# Designing a nanobody against lactoylglutathione lyase, one mutation at a time

The target is lactoylglutathione lyase from the Bacillus cereus group.

Target sequence, numbered from its first residue: MKVFRLELFVEDLKKSADFYKDLLGFEITKHKSTAISLQYTNLSLLLTKESTWKTDHYFKKMNKSSKGKGVEFILQPKNFDSLYHHIKKSGYQLESELTLQSWGSNDFRIIDPDGYYWRIST

Starting nanobody, numbered sequentially from its first residue rather than by an antibody scheme: QVQLQESGGGLVQPGGSLRLSCAASGSSITSYIMGWYRQAPGKQRELVAAINSVGQTTYADSVKGRFTISRDNAKNTVYLQMNSLKPEDTAVYYCTALSNYSGERYWGQGTQVTVSS

The predicted pose of the binder on its target:
């Protein structure tokens, strides 16, 4: 039984899908003209083109810089070291470099093309 | 799967020093976050110190400046140098390894440190 799915509204569907697929290691499971479904183990992600919002859509009034404010997404990848080195090799800018946190875990921070904030953690 | 064996605990007077060792077997520790937790009677287990594979360290506020964590990957061993010991440092100290690969955390059996006059 699936209880949760994350939907992110994005400006450029291909750019966002490339970020999650090529940098973070998500797998594309369905591809539509206005939406792409991705999976990472038990996490289901839906990317939806924000241009599909109708005039009275709740998110239509949102300032673009407000995307994801107040929310931090946390990914615990299958192989943290491999992912970190992959992203460093790609040249994609990290929001925060590898840091050993006071609670004893490694993490780094990365922002997707629309401003959605991710903490990649051990 | 890594196995951890602590040593170096014991009874020491306030102001004294001890050096704890944690010998690892079954896997190399080079890719692990290594650390020490402690648990006093009736209290929750707390992080004392940790060191990651690139040498970054973190310490609990209560031990900063007095304790030093280090690792020797060639000997597959982690150390905790404890100086200026206080009665409130009395606890069972546990070595821990957190895999950067699987995210799994492994624990030793613990070693008793008692600081008393």

The structures and binding outcomes described here were all estimated by computation, from predicted interfaces, and none has been measured.

## CDR1 and CDR3: positions 33 and 100

Step 1 was Ile33Thr, in CDR1, the first of the nanobody's three binding loops. The Ile33Thr variant's affinity for the target was estimated to be close to that of the starting design, which therefore remained the best design so far. The mutation trades a branched, nonpolar side chain for a smaller one carrying a hydroxyl group. What this did at the interface cannot be said, because neither version gave a binding pose that could be trusted. Without one, the similar prediction does not show whether position 33 faced the target at all.

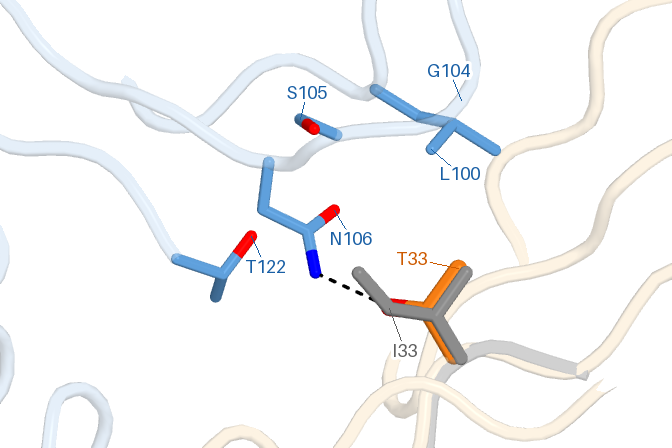
Ile33Thr with the target's Leu100, Gly104, Ser105, Asn106 and Thr122; the old side chain is gray, the new one orange and the target's residues blue. Throughout, dashed lines are the polar contacts of just the one model drawn; the text follows the consensus of the predictions, so the two can differ.

Step 2 was Asn100Tyr, in CDR3, the third loop. The binder bearing Asn100Tyr was predicted to underperform the starting design, so the mutation was dropped. Asparagine is compact and polar, with an amide that can both donate and accept hydrogen bonds. Tyrosine is much larger and aromatic, with a single hydroxyl at its tip. The added bulk may have been hard to accommodate, but this is only an inference: again there was no reliable pose before or after, and so no contacts to support it.

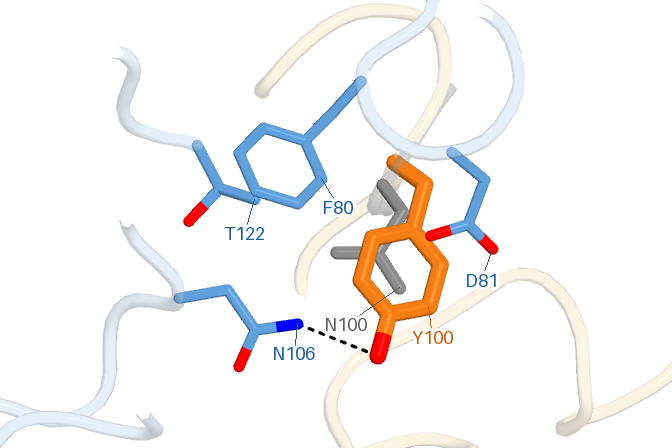
Asn100Tyr with the target's Phe80, Asp81, Asn106 and Thr122.

## CDR2: positions 50 and 56

Step 3 was Ala50Val, at the start of CDR2, the second loop. For Ala50Val, the model expected binding to fall, and the starting design was kept. Both side chains are nonpolar, so the mutation mainly added size, through two extra methyl groups. That extra volume may have been unwelcome, although no dependable contacts were available to show where it would have pressed.

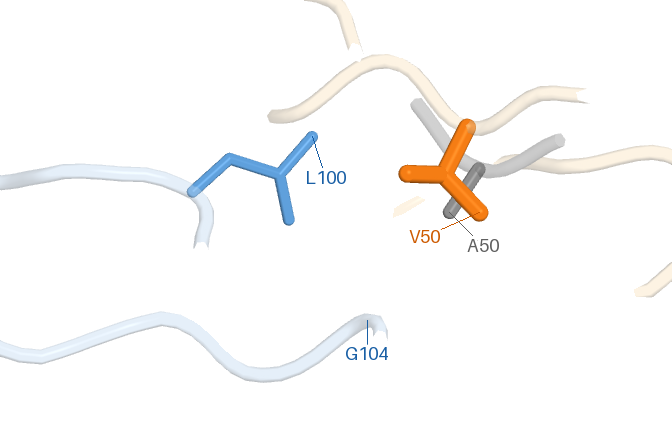
Ala50Val with the target's Leu100 and Gly104.

Step 4 was Gln56Arg, further along CDR2. The Gln56Arg variant's affinity was estimated to be lower than that of the best design so far, still the starting one, and the mutation was not carried forward. Glutamine is neutral and can form hydrogen bonds through its amide; arginine is longer and positively charged. Either difference could matter, but with no trustworthy pose on either side of the change, the contacts could not tell them apart.

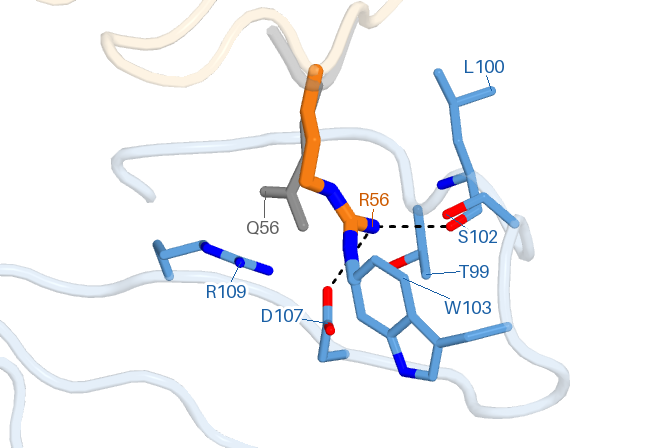
Gln56Arg with the target's Thr99, Leu100, Ser102, Trp103, Asp107 and Arg109, the old binder being laid onto the new pose.

## CDR3: positions 98, 100 and 101

Step 5 was Leu98Phe, near the beginning of CDR3. The binder bearing Leu98Phe was predicted to underperform the starting design, which stayed in place. This replaced one nonpolar side chain with another, but a flexible, branched one gave way to a wide, flat aromatic ring. Nonpolar character alone was evidently not enough to preserve the prediction. The shape of the ring may have been the difficulty, though no reliable contacts were there to confirm it.

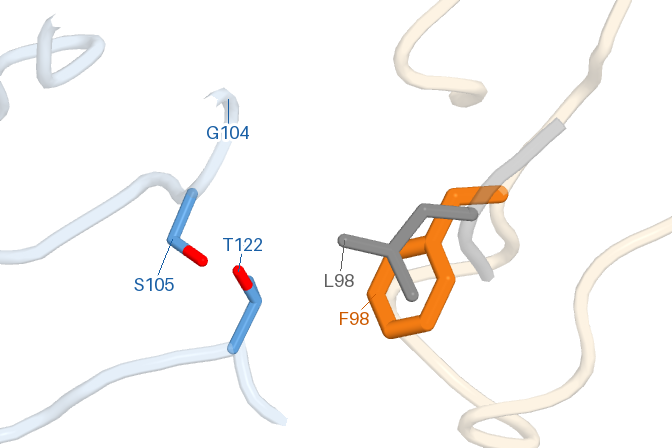
Leu98Phe with the target's Gly104, Ser105 and Thr122.

Step 6 was Asn100Leu, at the same position as step 2. For Asn100Leu, the model expected binding to hold, and the starting design was kept. Leucine is close to asparagine in size but nonpolar, so it cannot make the side-chain hydrogen bonds that asparagine can. Leucine's similar size may be why it was tolerated better than tyrosine. With no confident pose, however, it was unclear whether the asparagine had been making any hydrogen bonds to lose.

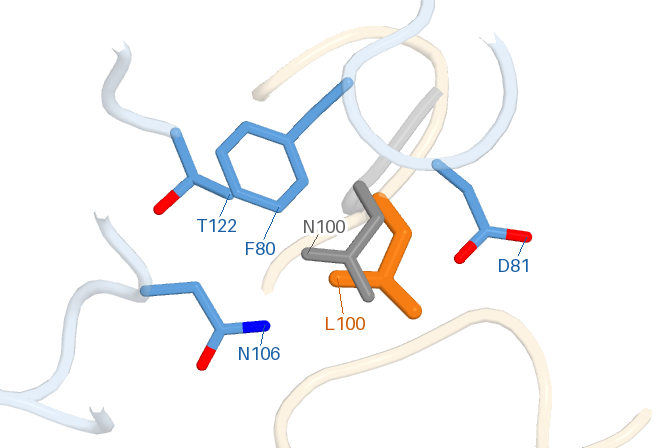
Asn100Leu with the target's Phe80, Asp81, Asn106 and Thr122.

Step 7 was Tyr101Val, next along CDR3. The Tyr101Val variant's affinity was estimated to be higher than that of the starting design, and it became the best design so far. The mutation removed a large aromatic side chain and its hydroxyl, leaving a small, branched, nonpolar one. A usable pose now appeared, in which the binder's Val101 made slight contact with the target's Lys78, Asn79 and Phe80. The smaller side chain may have let the loop settle against the target. Since the tyrosine version had no reliable pose, there are no earlier contacts against which to check that idea.

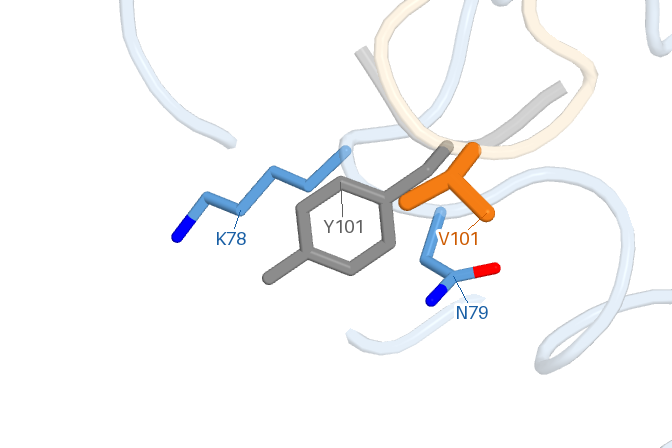
Tyr101Val with the target's Lys78 and Asn79.

## CDR1 and CDR2: positions 33, 58 and 32

Step 8 was Ile33Thr, the mutation from step 1, now made alongside Val101. The binder bearing Ile33Thr was predicted to underperform the best design so far, so Ile33 was retained. This time there was a pose to lose. Ile33 had been packed against the target's Leu100, Ser105 and Asn106; with threonine, no confident pose remained. Threonine offers less nonpolar surface, which may have weakened this packing. The contrast with step 1 carries a general lesson: the same mutation can be judged differently once the rest of the binder has changed.

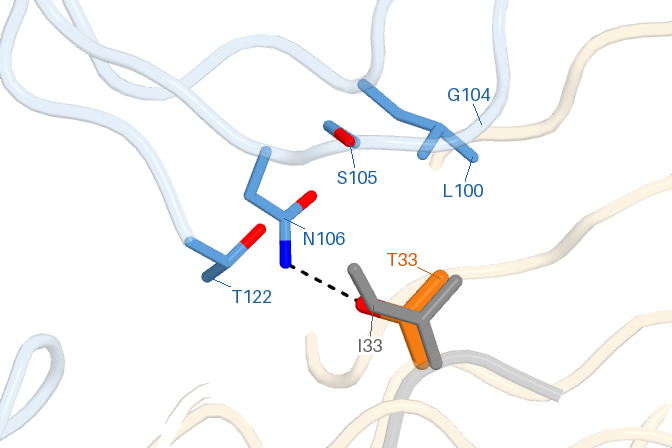
Ile33Thr, made on the Val101 design, with the target's Leu100, Gly104, Ser105, Asn106 and Thr122.

Step 9 was Thr58Val, towards the end of CDR2. For Thr58Val, the model expected binding to rise, and the mutation was carried forward. Threonine and valine have nearly the same size and shape; the main difference is that a hydroxyl group becomes a methyl group. Both side chains packed against the target's Leu100 and Ser102, so the list of contacts does not itself explain the gain. One plausible inference is that a fully nonpolar side chain is better suited to sitting beside leucine.

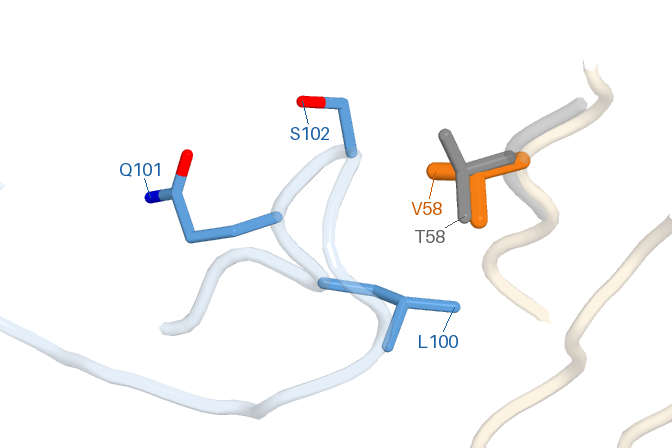
Thr58Val with the target's Leu100, Gln101 and Ser102.

Step 10 was Tyr32His, beside Ile33 in CDR1. The Tyr32His variant's affinity was estimated to be close to that of the best design so far, which was left unchanged. Histidine is smaller than tyrosine and more polar, a considerable change in chemistry. Yet neither residue kept a lasting contact with the target, which fits the small predicted effect. Being in a binding loop does not guarantee that a residue takes part in binding.

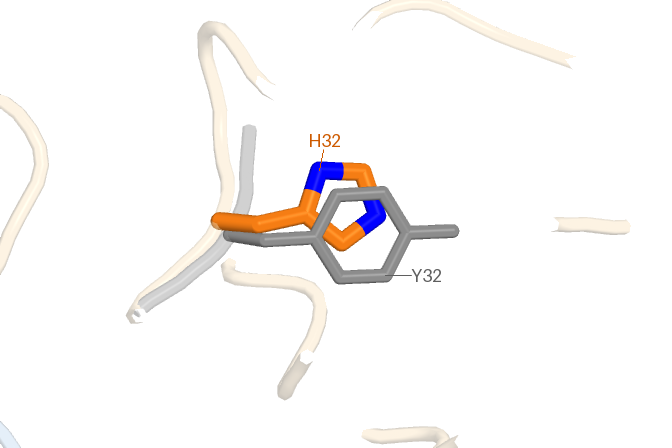
Tyr32His, with no target residue close enough to be drawn.

## CDR3: positions 102 and 98

Step 11 was Ser102Thr, just after Val101. The binder bearing Ser102Thr was predicted to perform like the best design so far, and Ser102 was kept. Threonine retains serine's hydroxyl and adds a methyl group. Before and after, the residue made only a glancing contact with the target's Lys78. So modest a change at the margin of the interface would be expected to matter little.

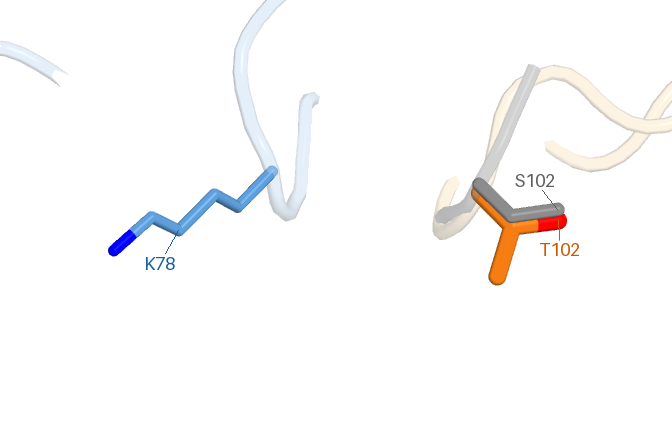
Ser102Thr with the target's Lys78.

Step 12 was Leu98Met, at the position tried with phenylalanine in step 5. For Leu98Met, the model expected binding to rise, and the variant became the best design so far. Leu98 had lightly touched the target's Gly104, Ser105 and Thr122, whereas Met98 packed more firmly against Ser105 alone. Methionine is nonpolar like leucine, but longer and unbranched, which may have helped it settle there where a rigid ring did not.

The binder's Asn100 shifted as well. It gained a hydrogen bond to the target's Asp81, but lost its packing against that residue and a backbone-to-backbone hydrogen bond with the target's Phe80. The predicted improvement may therefore reflect the rearranged loop as much as the methionine's own contact.

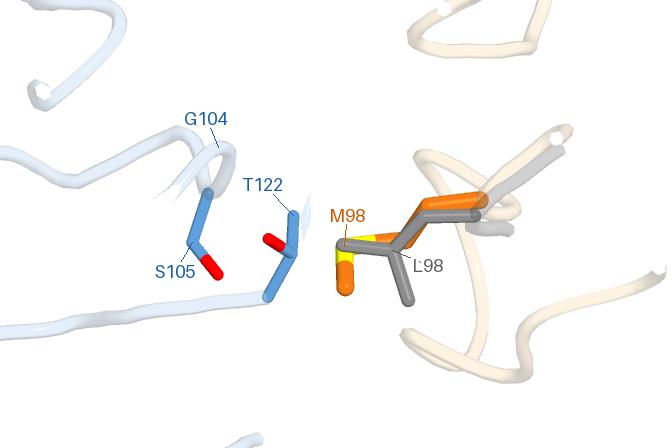
Leu98Met with the target's Gly104, Ser105 and Thr122.

## CDR1 and CDR3: positions 33 and 100 in the new context

Step 13 was Ile33Ala. The Ile33Ala variant's affinity was estimated to be far lower than that of the best design so far, and Ile33 was kept. The isoleucine had been packed against the target's Ser105 and Asn106; with alanine, the confident pose disappeared. Alanine is nonpolar too, but it keeps only a single methyl group. The loss of bulk probably left too little side chain to fill the space, in line with the result for threonine in step 8.

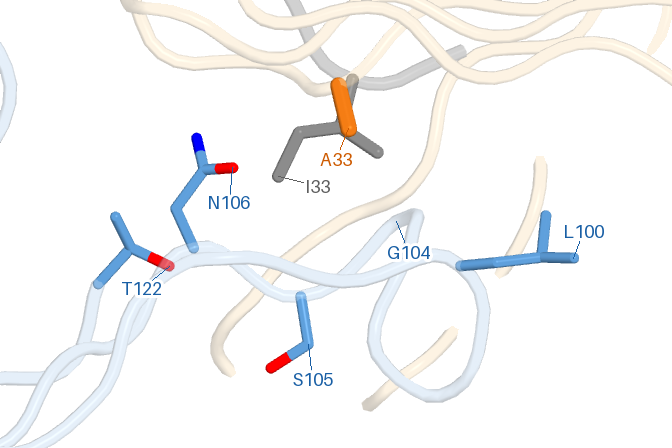
Ile33Ala with the target's Leu100, Gly104, Ser105, Asn106 and Thr122.

Step 14 was Asn100Asp. The binder bearing Asn100Asp was predicted to underperform the best design so far, so Asn100 stayed. Asparagine and aspartate are almost the same size, but aspartate is normally negatively charged. Asn100 had packed against the target's Phe80, formed a backbone-to-backbone hydrogen bond with Asp81, and made further hydrogen bonds to Asp81 and Asn106. Asp100 kept the backbone bond and the one to Asn106, but lost the packing and the other bond to Asp81. The binder's Met98 also lost its packing against the target's Ser105. Repulsion between two negative charges, Asp100 and the target's Asp81, is a reasonable explanation.

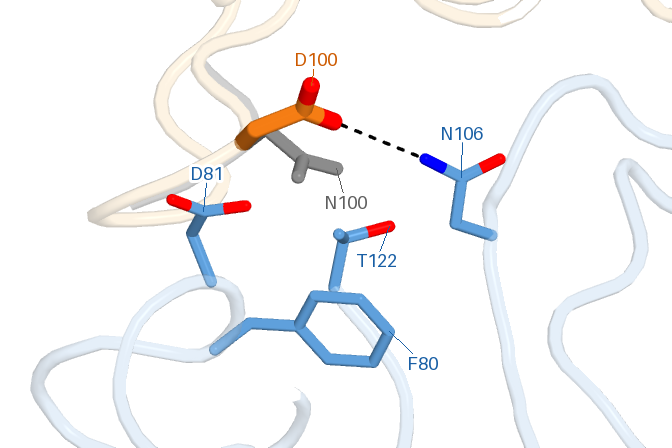
Asn100Asp with the target's Phe80, Asp81, Asn106 and Thr122.

## CDR2 and CDR3: positions 56 and 99

Step 15 was Gln56Asn. For Gln56Asn, the model expected binding to fall a long way, and Gln56 was kept. Its side chain had formed hydrogen bonds to the backbone of the target's Leu98 and Leu100. Asparagine carries the same amide group on a shorter side chain, and only a slight contact with Leu100 survived. The shorter reach probably explains the lost hydrogen bonds: having the right chemical group is of little use if it cannot get to its partner.

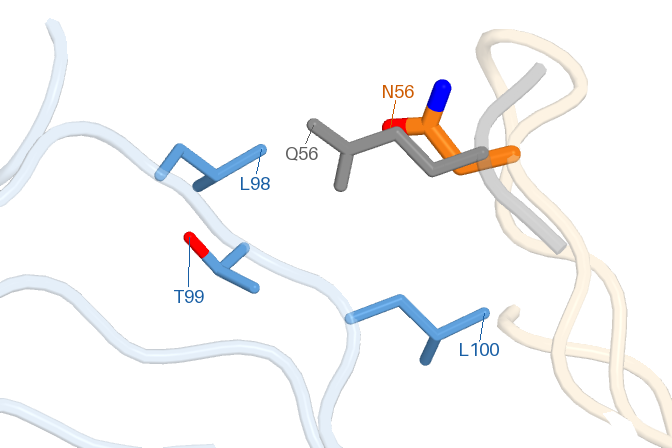
Gln56Asn with the target's Leu98, Thr99 and Leu100.

Step 16 was Ser99Glu, between Met98 and Asn100. The Ser99Glu variant's affinity was estimated to be far lower than that of the best design so far, and the mutation was rejected. Ser99 itself had only brushed the target's Thr122, and Glu99 made no lasting contact. The larger losses were next door. Met98 no longer packed against the target's Ser105, and Asn100 lost both its packing against Phe80 and its backbone hydrogen bond with Asp81, gaining only some packing against Asp81. A bulkier, negatively charged side chain probably disturbed the loop, so a residue with little contact of its own can still matter through its neighbors.

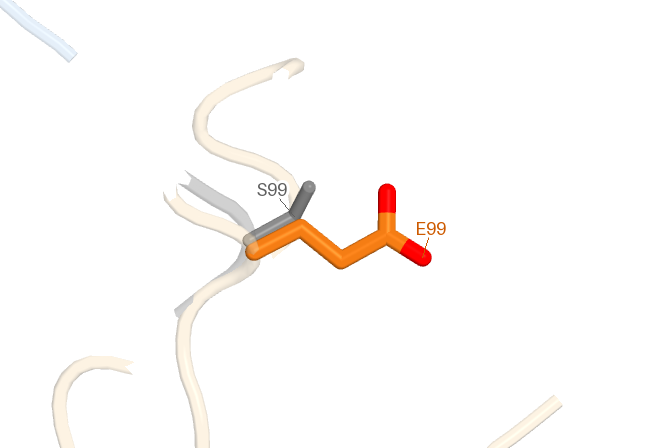
Ser99Glu, with no target residue close enough to be drawn.

The best design overall was the one reached at step 12, which carries Tyr101Val + Thr58Val + Leu98Met. It was predicted to bind far better than the starting nanobody, through an interface modelled with moderate confidence.

Final nanobody sequence: QVQLQESGGGLVQPGGSLRLSCAASGSSITSYIMGWYRQAPGKQRELVAAINSVGQTVYADSVKGRFTISRDNAKNTVYLQMNSLKPEDTAVYYCTAMSNVSGERYWGQGTQVTVSS

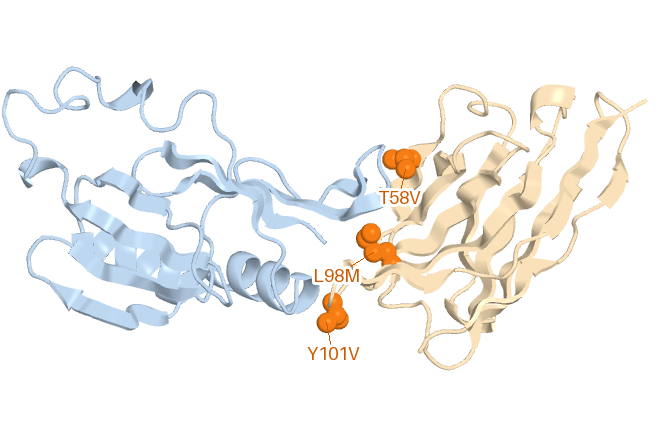
The whole final complex, with the target in pale blue, the binder in pale orange and the side chains that differ from the start as orange spheres.

## What this target wants from a binder

The predictions favor a binder that uses all three loops. In CDR1, they favor a bulky nonpolar residue at position 33, where isoleucine packs against the target's Ser105 and Asn106. Once a pose existed, both threonine and alanine were predicted to be worse. Position 32 appears freer to vary.

In CDR2, valine at position 58 suits the surface formed by the target's Leu100 and Ser102. Position 56 favors glutamine, long enough to form hydrogen bonds to the backbone of Leu98 and Leu100; the shorter asparagine and the charged arginine were both predicted to be worse, though the arginine result came without a reliable pose. Asn52, never varied, packs against the target's Leu100 and forms a hydrogen bond to Asn106. Outside the loops, the framework residue Leu47, also untested, packs against the target's Trp103.

In CDR3, the predictions favor a slender nonpolar side chain at position 98, with methionine ahead of leucine and phenylalanine behind it. Position 101 favors a small nonpolar residue: valine packs against the target's Asn79, while its backbone bonds with that of Phe80. Asparagine suits position 100, beside the target's Phe80, Asp81 and Asn106, but the evidence is mixed, since leucine performed similarly before a pose was available.

What to avoid follows from the same results: negative charge at positions 99 and 100, near the target's Asp81; large aromatic side chains at 98, 100 and 101; and shortened side chains at 33 and 56. Added bulk at position 50 also looks unfavorable, on the strength of a single variant with no contacts to explain it. All of this remains a set of predictions to be tested.